# A nanobody against a Flavobacteriaceae gamma-glutamylcyclotransferase

A helical tyrosine marked this site on the target, a gamma-glutamylcyclotransferase from Flavobacteriaceae: all three CDRs of the starting nanobody converged on it. Structures and outcomes alike came from computation, and none was measured in an experiment.

Target sequence: MQYLFTYGTLQNHEIQNHVFGRRLHGSRDILEAFRFSSEKIMGRYLVVEETKNTSDQIEGVVYELQQNELAMADQYEGEAYKKIEVSLKSGKIAWVYTKA

Starting nanobody: QVQLVESGGGLVQAGGSLRLSCAASGRTSSIYIIGWFRQAPGKEREIVGAIHWIIGLTYYADSVRGRVTISRDYAQNTVYLQMNSLKPEDTAVYYCAASERGGPFGPLYEEDAKYWGQGTQVTVSS

Folding the sequences together gives this model.
Amino acid sequence: MQYLFTYGTLQNHEIQNHVFGRRLHGSRDILEAFRFSSEKIMGRYLVVEETKNTSDQIEGVVYELQQNELAMADQYEGEAYKKIEVSLKSGKIAWVYTKA
Amino acid sequence: QVQLVESGGGLVQAGGSLRLSCAASGRTSSIYIIGWFRQAPGKEREIVGAIHWIIGLTYYADSVRGRVTISRDYAQNTVYLQMNSLKPEDTAVYYCAASERGGPFGPLYEEDAKYWGQGTQVTVSS
């Protein structure tokens, strides 16, 4: 079992059904020392970057995933994103997608 | 396999409007993003905008923001690019592209664009 912190389209239940074949059960959480990127293309940004400033926070939802479901998430997010491991405000250790 | 076919290109006067269509066929159930790129002579291909096929969320490049609208007709498996206030600088071949990747939320990246149409020429005269 692994945690995935989401801040984008994977929170959408319709997307979850397409990607995982089920709706996910998650809880709200906070990613500290990250902000949405100021380098935006096309107006809506769901790319995060580390800032080293804990006052920079991103609200999101953390989901518990099976190992094979994490691979499904990797396929959905694509090659323009990479996954890093972070400690959330709740204390959970989770994966988060950032700009590759 | 997914096939994409663009249509609607042509010659238009500056200040005019044009609507491009991208008809998708084949195994379209695996597509999350459909977008538009353009390439002017002697320039690199650049993103124009994209739409998330499932949830309808749209993205536009800064160079065209406020002048274009991307929409979808889910029943027809078709994406439209409505271009207004056209300028000679908009002259290019316009390509439709599709990705089996969704991303957390962001533009359609060329490395994620698996399927491409043949392109349709748009020429904006002064």

Numbering ran sequentially along each chain, without an antibody scheme. The tyrosine was target Tyr76, met by binder Tyr32 (CDR1), His52 (CDR2), and Gly102 and Gly103 (CDR3). Each step mutated the best design so far, called the reference, which was initially the starting nanobody.

## CDR3 from Gln75 to Leu46

Step 1 made R101P and F105D in CDR3. Arg101 had lain against target Gln75 and Gly78, hydrogen-bonding to the Gln75 backbone, while Phe105 touched target Thr9 and made a main-chain bond with Leu46. For this binder, the pair was predicted to hinder binding severely. No reliable pose emerged. Proline may have strained the loop, or aspartate may have suited the nonpolar surroundings poorly.

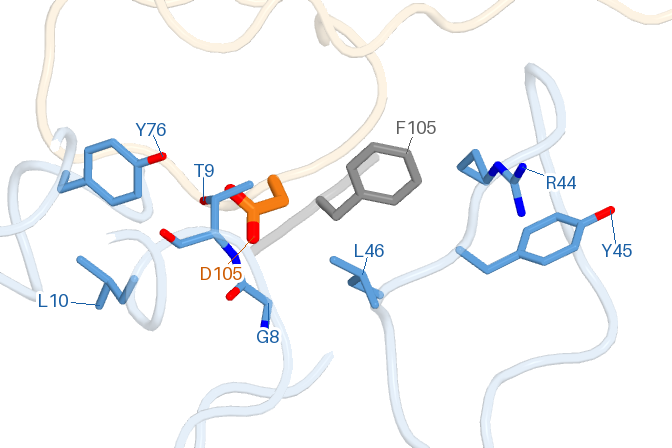
F105D overlaid on the earlier pose near target Thr9, Tyr45 and Leu46, with the old side chain gray, the new one orange and target residues blue. Here and below, any dashes link polar atoms that lie close in one sampled model; the text follows the consensus of the predictions, so the two can differ.

Step 2 combined E111Q and D112F. Glu111 had grazed target Glu79 and Ala80, and Asp112 had bonded to the Glu79 backbone despite their like charges. In simulations of the complex, the variant was predicted to bind far less favorably than the reference. Its placement was uncertain, so any gain from removing negative charge could not be separated from the cost of a bulky ring.

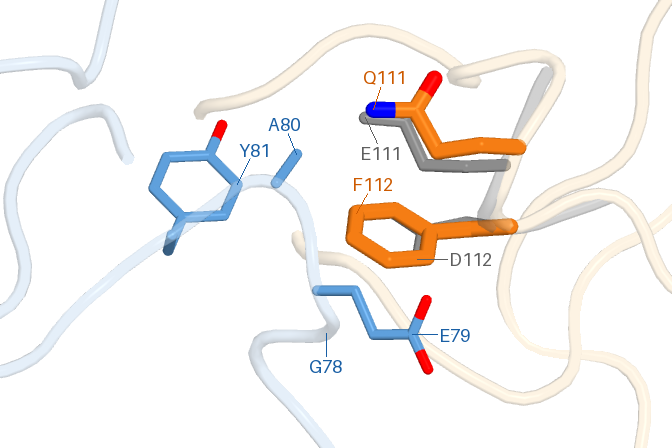
D112F and E111Q overlaid on the earlier pose beside target Glu79 and Ala80.

Step 3 tested G103S alone, at a glycine whose backbone bonded to target Thr9 and Tyr76. The substitution sharply reduced predicted affinity, and the complex could not be modelled with confidence. Serine allows fewer backbone shapes than glycine, which may have mattered in this version of the loop.

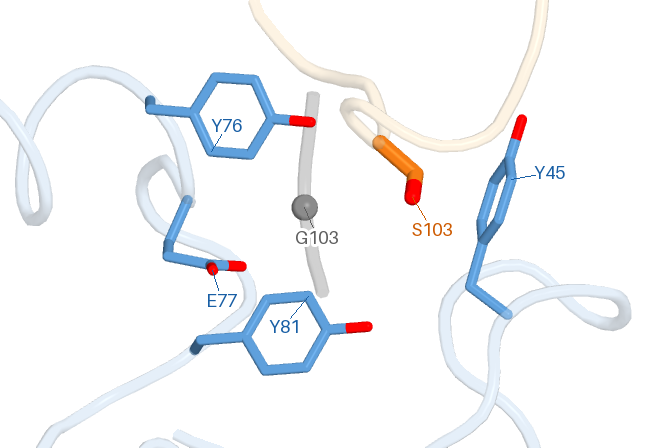
G103S near target Tyr45, Tyr76, Glu77 and Tyr81.

Step 4 introduced G106M, where the glycine had only brushed target Arg44. For this binder, the mutation was predicted to be binding-neutral, and it was not kept. Methionine found no lasting partner. Binder Phe105 gained target Tyr7 and Phe36 while binder Pro104 lost Leu46, perhaps an even trade.

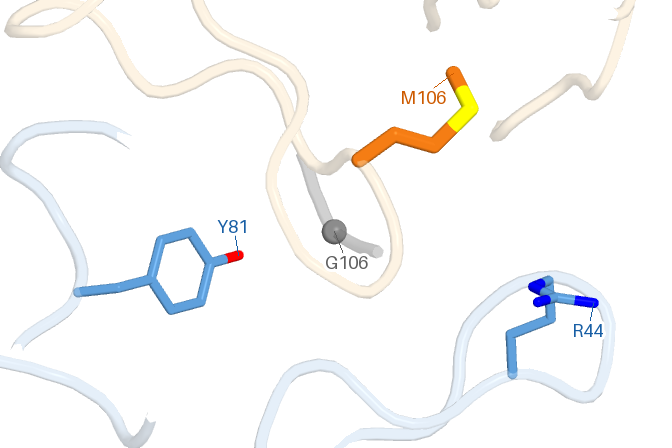
G106M near target Arg44 and Tyr81.

Step 5 paired R101S with F105L, replacing the arginine against target Gln75 and Gly78 and the phenylalanine by Thr9 and Leu46. In simulations, the variant was predicted to bind more favorably, and it became the reference. Ser101 kept the bond to the Gln75 backbone with a much smaller side chain. Leu105 rested on target Tyr7, Phe36 and Leu46, although the main-chain bond there and binder Pro104's contact with Leu46 were lost. Both a compact donor and good nonpolar packing could have contributed.

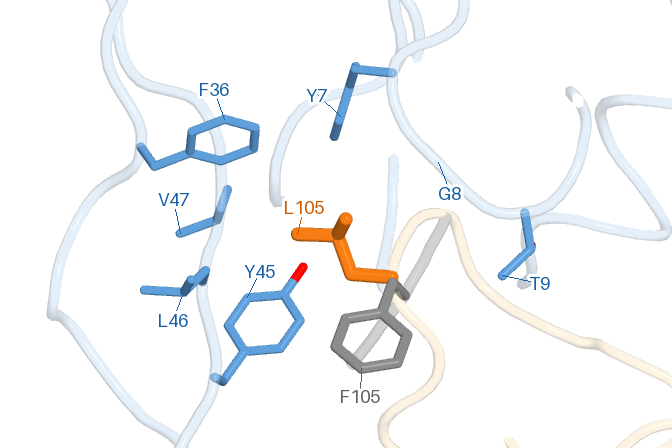
F105L among target Tyr7, Phe36 and Leu46.

Step 6 tried S101K and G102D, at residues bonded to the backbones of target Gln75 and Tyr76, respectively. The substitutions greatly reduced predicted affinity and left no dependable pose. Larger, charged side chains probably fitted badly where the two main chains ran so close.

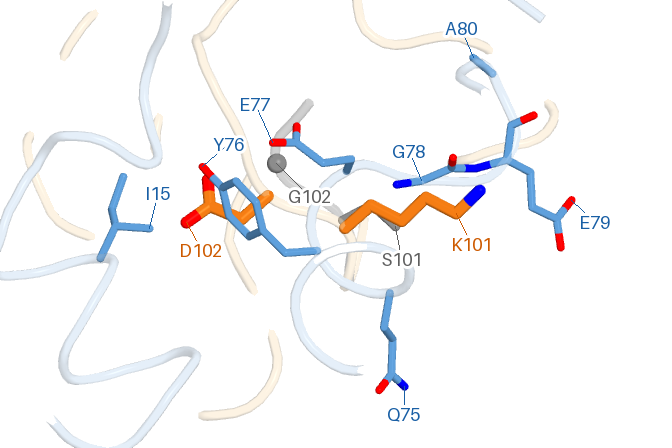
S101K and G102D overlaid on the earlier pose along target Gln75, Tyr76 and Glu77.

Step 7 made P107Y and D112L. Pro107 had skimmed target Arg44 and Tyr81, while Asp112 touched Gly78 and bonded to the Glu79 backbone. For this binder, the pair was computed to be binding-neutral, so the reference stood. Tyr107 reached target Ile41 and Leu46, Leu112 lay on Glu79 and Ala80, and binder Gly103 gained a main-chain bond with target Glu77. These gains may have offset the lost aspartate bond.

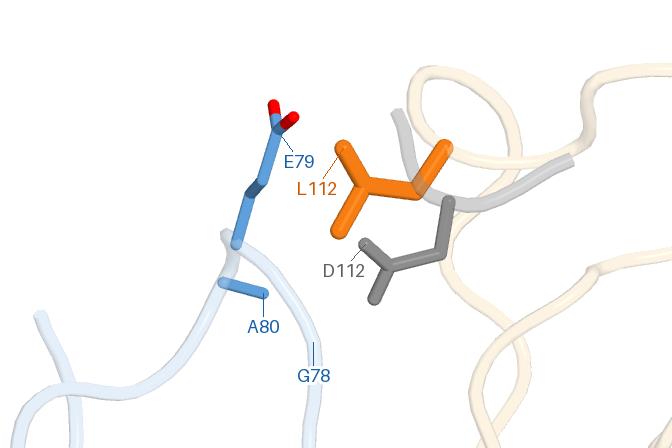
D112L beside target Gly78, Glu79 and Ala80.

Step 8 combined L105F and Y109L. Leu105 had sat on target Tyr7, Phe36 and Leu46, and Tyr109 had spanned Ile41, Tyr45, Ala80, Tyr81 and Lys99. In simulations, the variant was predicted to bind about as favorably as the reference, and it was set aside. Phe105 added target Gly8 and Tyr45, and binder Tyr59 gained Met42 and Arg44, but Leu109 hardly reached the target. Better packing in one place plausibly balanced poorer packing in another.

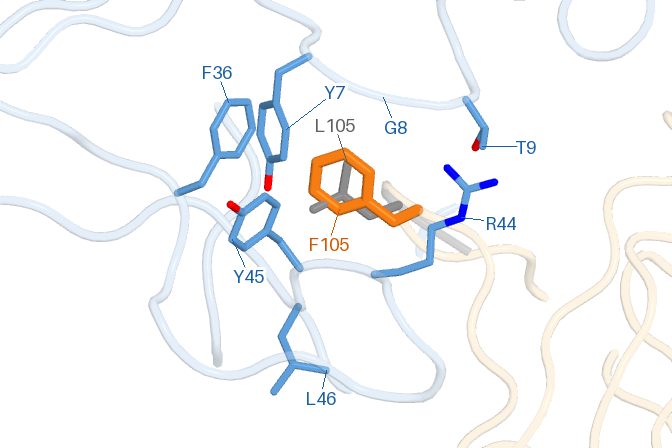
L105F among target Tyr7, Gly8, Phe36, Tyr45 and Leu46.

## CDR1 and the middle of CDR3

Step 9 introduced Y32R and P107G. Tyr32 had leaned on target His18 and Tyr76, whereas Pro107 made only glancing contact with Arg44 and Tyr81. The substitutions cut predicted affinity heavily, and no convincing complex formed. Losing the aromatic packing could have been responsible, as could loosening CDR3 with glycine.

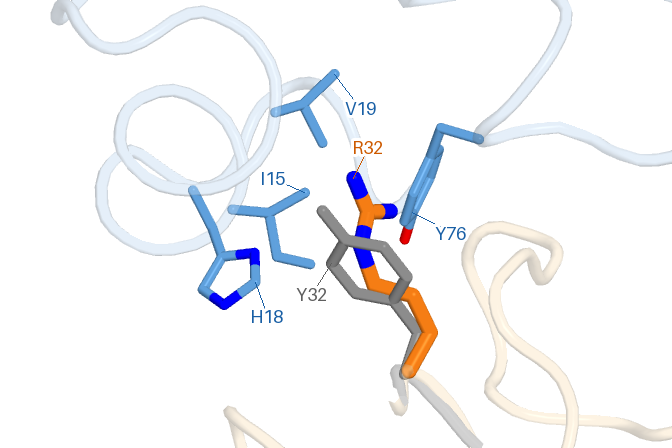
Y32R overlaid on the earlier pose near target Ile15, His18, Val19 and Tyr76.

Step 10 changed that lightly engaged proline alone, with P107V. For this binder, the mutation was predicted to help binding, and it was carried forward. Valine only grazed target Tyr45 and Leu46, but binder Tyr109 gained a hydrogen bond to target Tyr81. The benefit was probably indirect, with the loop settling differently once the proline ring was gone.

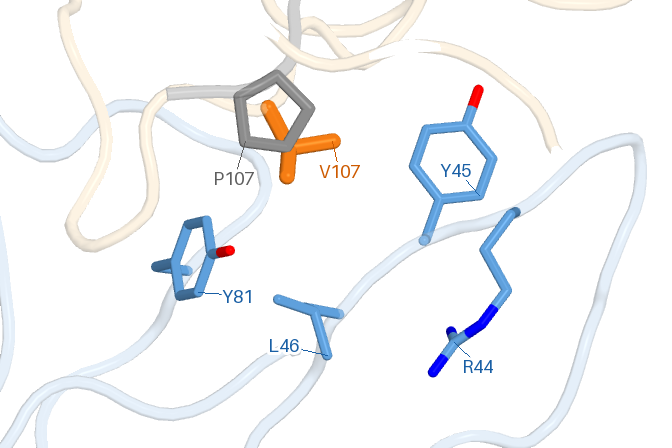
P107V near target Arg44, Tyr45, Leu46 and Tyr81.

Step 11 brought together G103S and L105F. Gly103 had bonded through its backbone to target Thr9 and Tyr76, and Leu105 had touched Tyr7, Leu46 and Val47. In simulations, the variant was computed to bind more favorably, and it became the reference. Ser103 preserved the backbone bonds, and Phe105 covered target Tyr7, Phe36 and Leu46. Binder Pro104 gained a bond to Thr9. Binder Glu111 traded its salt bridge with target Lys99 for contact with Glu79, and binder Asp112 lost a bond to the Ala80 backbone.

Neither mutation could be credited alone. The design differed from the step 3 variant only by Ser101 and Val107, which suggested that one or both had let the loop accommodate serine at 103.

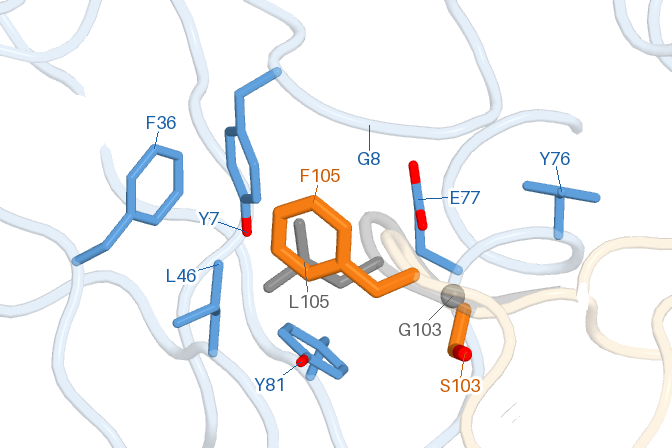
L105F and G103S with target Tyr7, Phe36, Leu46, Tyr76 and Tyr81.

## The CDRs around Ile15, His18 and Tyr76

Step 12 made H52L and S101T. His52 of CDR2 had touched target Ile15 and hydrogen-bonded to Tyr76, while Ser101 bonded to the Gln75 backbone. The substitutions strongly reduced predicted affinity, leaving the pose unresolved. Leucine could not supply histidine's side-chain bond, and threonine's extra methyl may have crowded the loop.

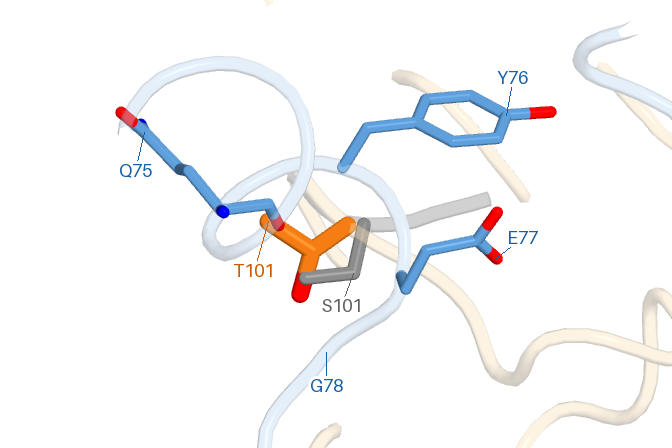
S101T overlaid on the earlier pose near target Gln75 and Tyr76.

Step 13 paired L57S with G102A. Leu57 of CDR2 had just reached target Thr9, and Gly102 had made a main-chain bond with Tyr76. For this binder, the pair was predicted to hinder binding greatly. Ser57 made no stable contact. Ala102 kept its bond and pressed against Tyr76, but binder Ser101 and Ser103 lost their bonds to Gln75 and Tyr76. Binder Ser103 also gained target Tyr81, while binder Tyr109 left Lys99. Even a methyl group at 102 seemed enough to displace the loop, though L57S may have contributed.

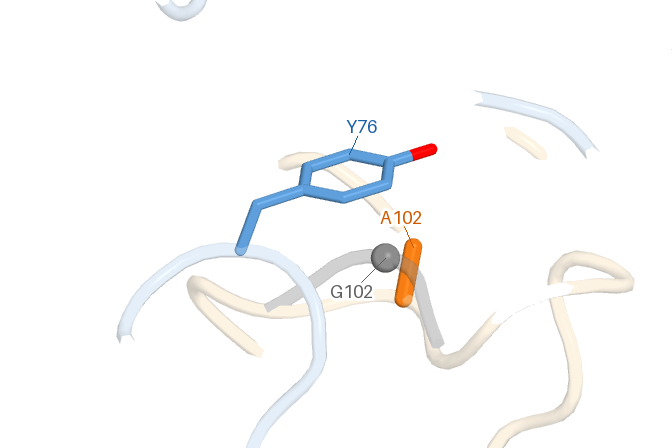
G102A beside target Tyr76.

Step 14 tested I54L and S101R. Ile54 of CDR2 had rested on target Glu14 and His18, and Ser101 had bonded to the Gln75 backbone. In simulations, the variant was predicted to bind much less favorably than the reference. Leu54 shifted from Glu14 to Ile15. Arg101 kept the bond, touched Gly78 and formed a salt bridge with Glu79, while binder Glu111 lost contact with that glutamate. The contacts did not readily explain so large a drop.

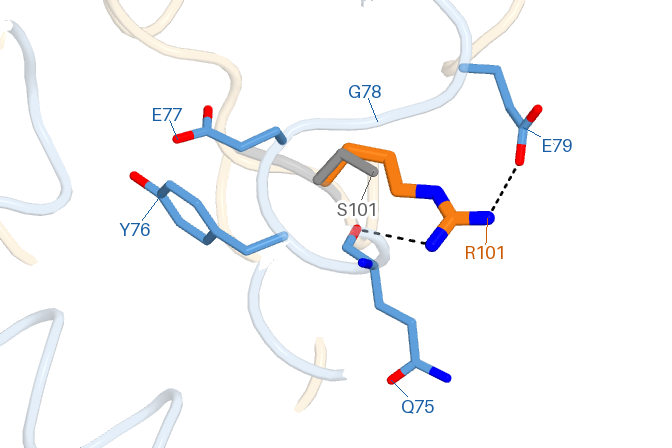
S101R along target Gln75, Gly78 and Glu79.

Step 15 combined Y32T and S101A, replacing the ring on target His18, Val19 and Tyr76 and the serine bonded to Gln75. The substitutions steeply lowered predicted affinity, with no trustworthy pose. Threonine was probably too short to cover the tyrosine's patch, and alanine lacked serine's hydroxyl.

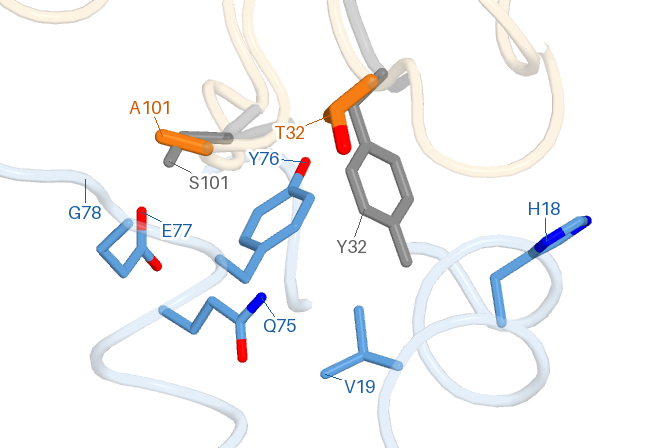
Y32T and S101A overlaid on the earlier pose near target His18, Val19, Gln75 and Tyr76.

Step 16 made Y32H and Y109L. Tyr32 had covered target His18, Val19 and Tyr76, while Tyr109 lay across Tyr45, Ala80, Tyr81 and Lys99 and hydrogen-bonded to Tyr81. For this binder, the pair was expected to hinder binding severely. The model gave no firm placement. Y109L had been tolerated in step 8, which cast suspicion on the smaller, more polar histidine, but Tyr109 had since gained its hydrogen bond and may have become harder to replace.

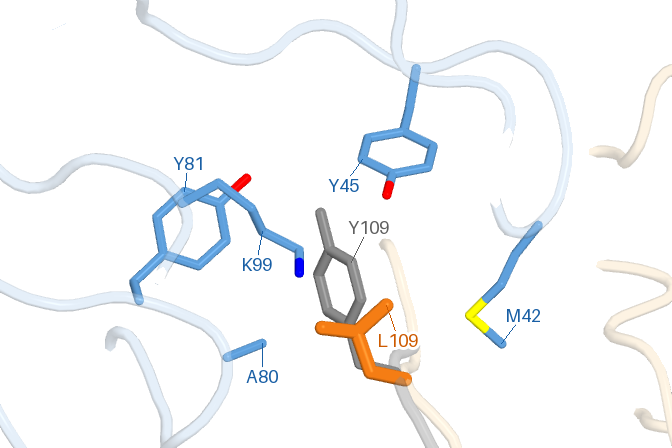
Y109L overlaid on the earlier pose near target Tyr45, Ala80, Tyr81 and Lys99.

Step 17 introduced I55G and L57I in CDR2. Ile55 had nestled against target Thr9 and Ile15, and Leu57 had brushed Thr9. In simulations, the variant was computed to bind far less favorably than the reference. Gly55 had no persistent contact, Ile57 only skimmed Thr9 and Arg44, and binder Glu111 and Asp112 lost their packing against target Glu79. Removing the hydrophobic cover over Ile15 was the likelier cause.

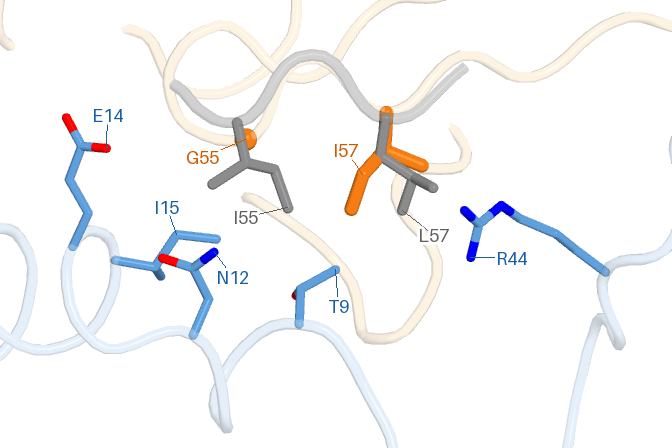
I55G and L57I near target Thr9, Ile15 and Arg44.

Step 18 paired H52G with S103R. His52 had touched target Ile15 and bonded to Tyr76, and the Ser103 backbone had bonded to Thr9 and Tyr76. The substitutions drastically reduced predicted affinity, and no credible pose was found. Glycine removed a side chain at the centre of the site, and arginine was probably too large for a position that had held glycine or serine.

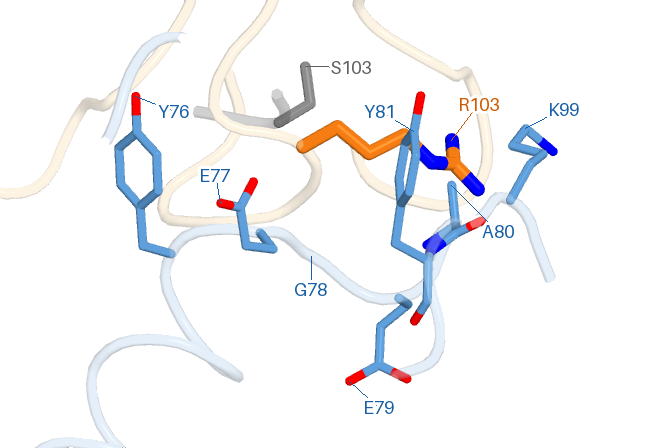
S103R overlaid on the earlier pose near target Tyr76, Glu77, Glu79 and Tyr81.

## The whole interface

The best design came from step 11 and carried R101S, G103S and P107V, with Phe105 restored. It had a confidently modelled interface and was predicted to bind far better than the start.

Final nanobody: QVQLVESGGGLVQAGGSLRLSCAASGRTSSIYIIGWFRQAPGKEREIVGAIHWIIGLTYYADSVRGRVTISRDYAQNTVYLQMNSLKPEDTAVYYCAASESGSPFGVLYEEDAKYWGQGTQVTVSS

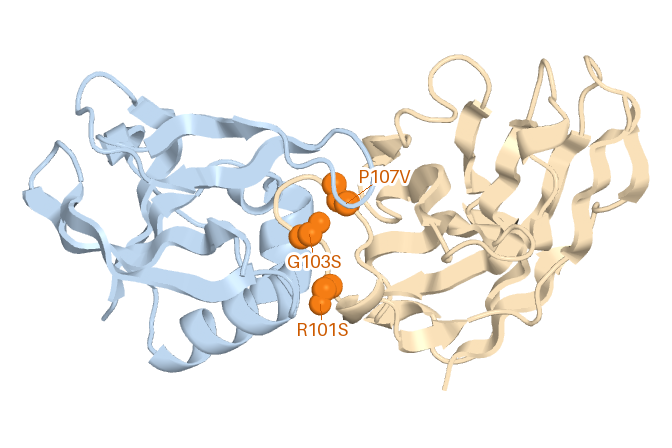
The final complex, with the target pale blue, the binder pale orange and side chains that differ from the start as orange spheres.

The predictions favored a compact CDR3 stretch hydrogen-bonded to target Gln75, Tyr76 and Thr9, with serine at binder position 101, glycine at 102 and Pro104 against target Tyr7, Glu77 and Tyr81. Serine suited 103 only in the loop that already carried Ser101 and Val107. Position 105 called for phenylalanine or leucine against target Tyr7, Phe36 and Leu46. Valine at 107 helped, apparently by letting binder Tyr109 bond to target Tyr81.

Around target Ile15, His18 and Tyr76, the models favored keeping the binder's aromatic Tyr32, hydrogen-bonding His52 and hydrophobic Ile54 and Ile55, although these were only ever mutated in pairs. They argued against long or charged side chains at 101 to 103, any side chain at 102, and charge at 105. Added hydrophobic bulk at 106, or at 107 and 112 together, brought no predicted gain.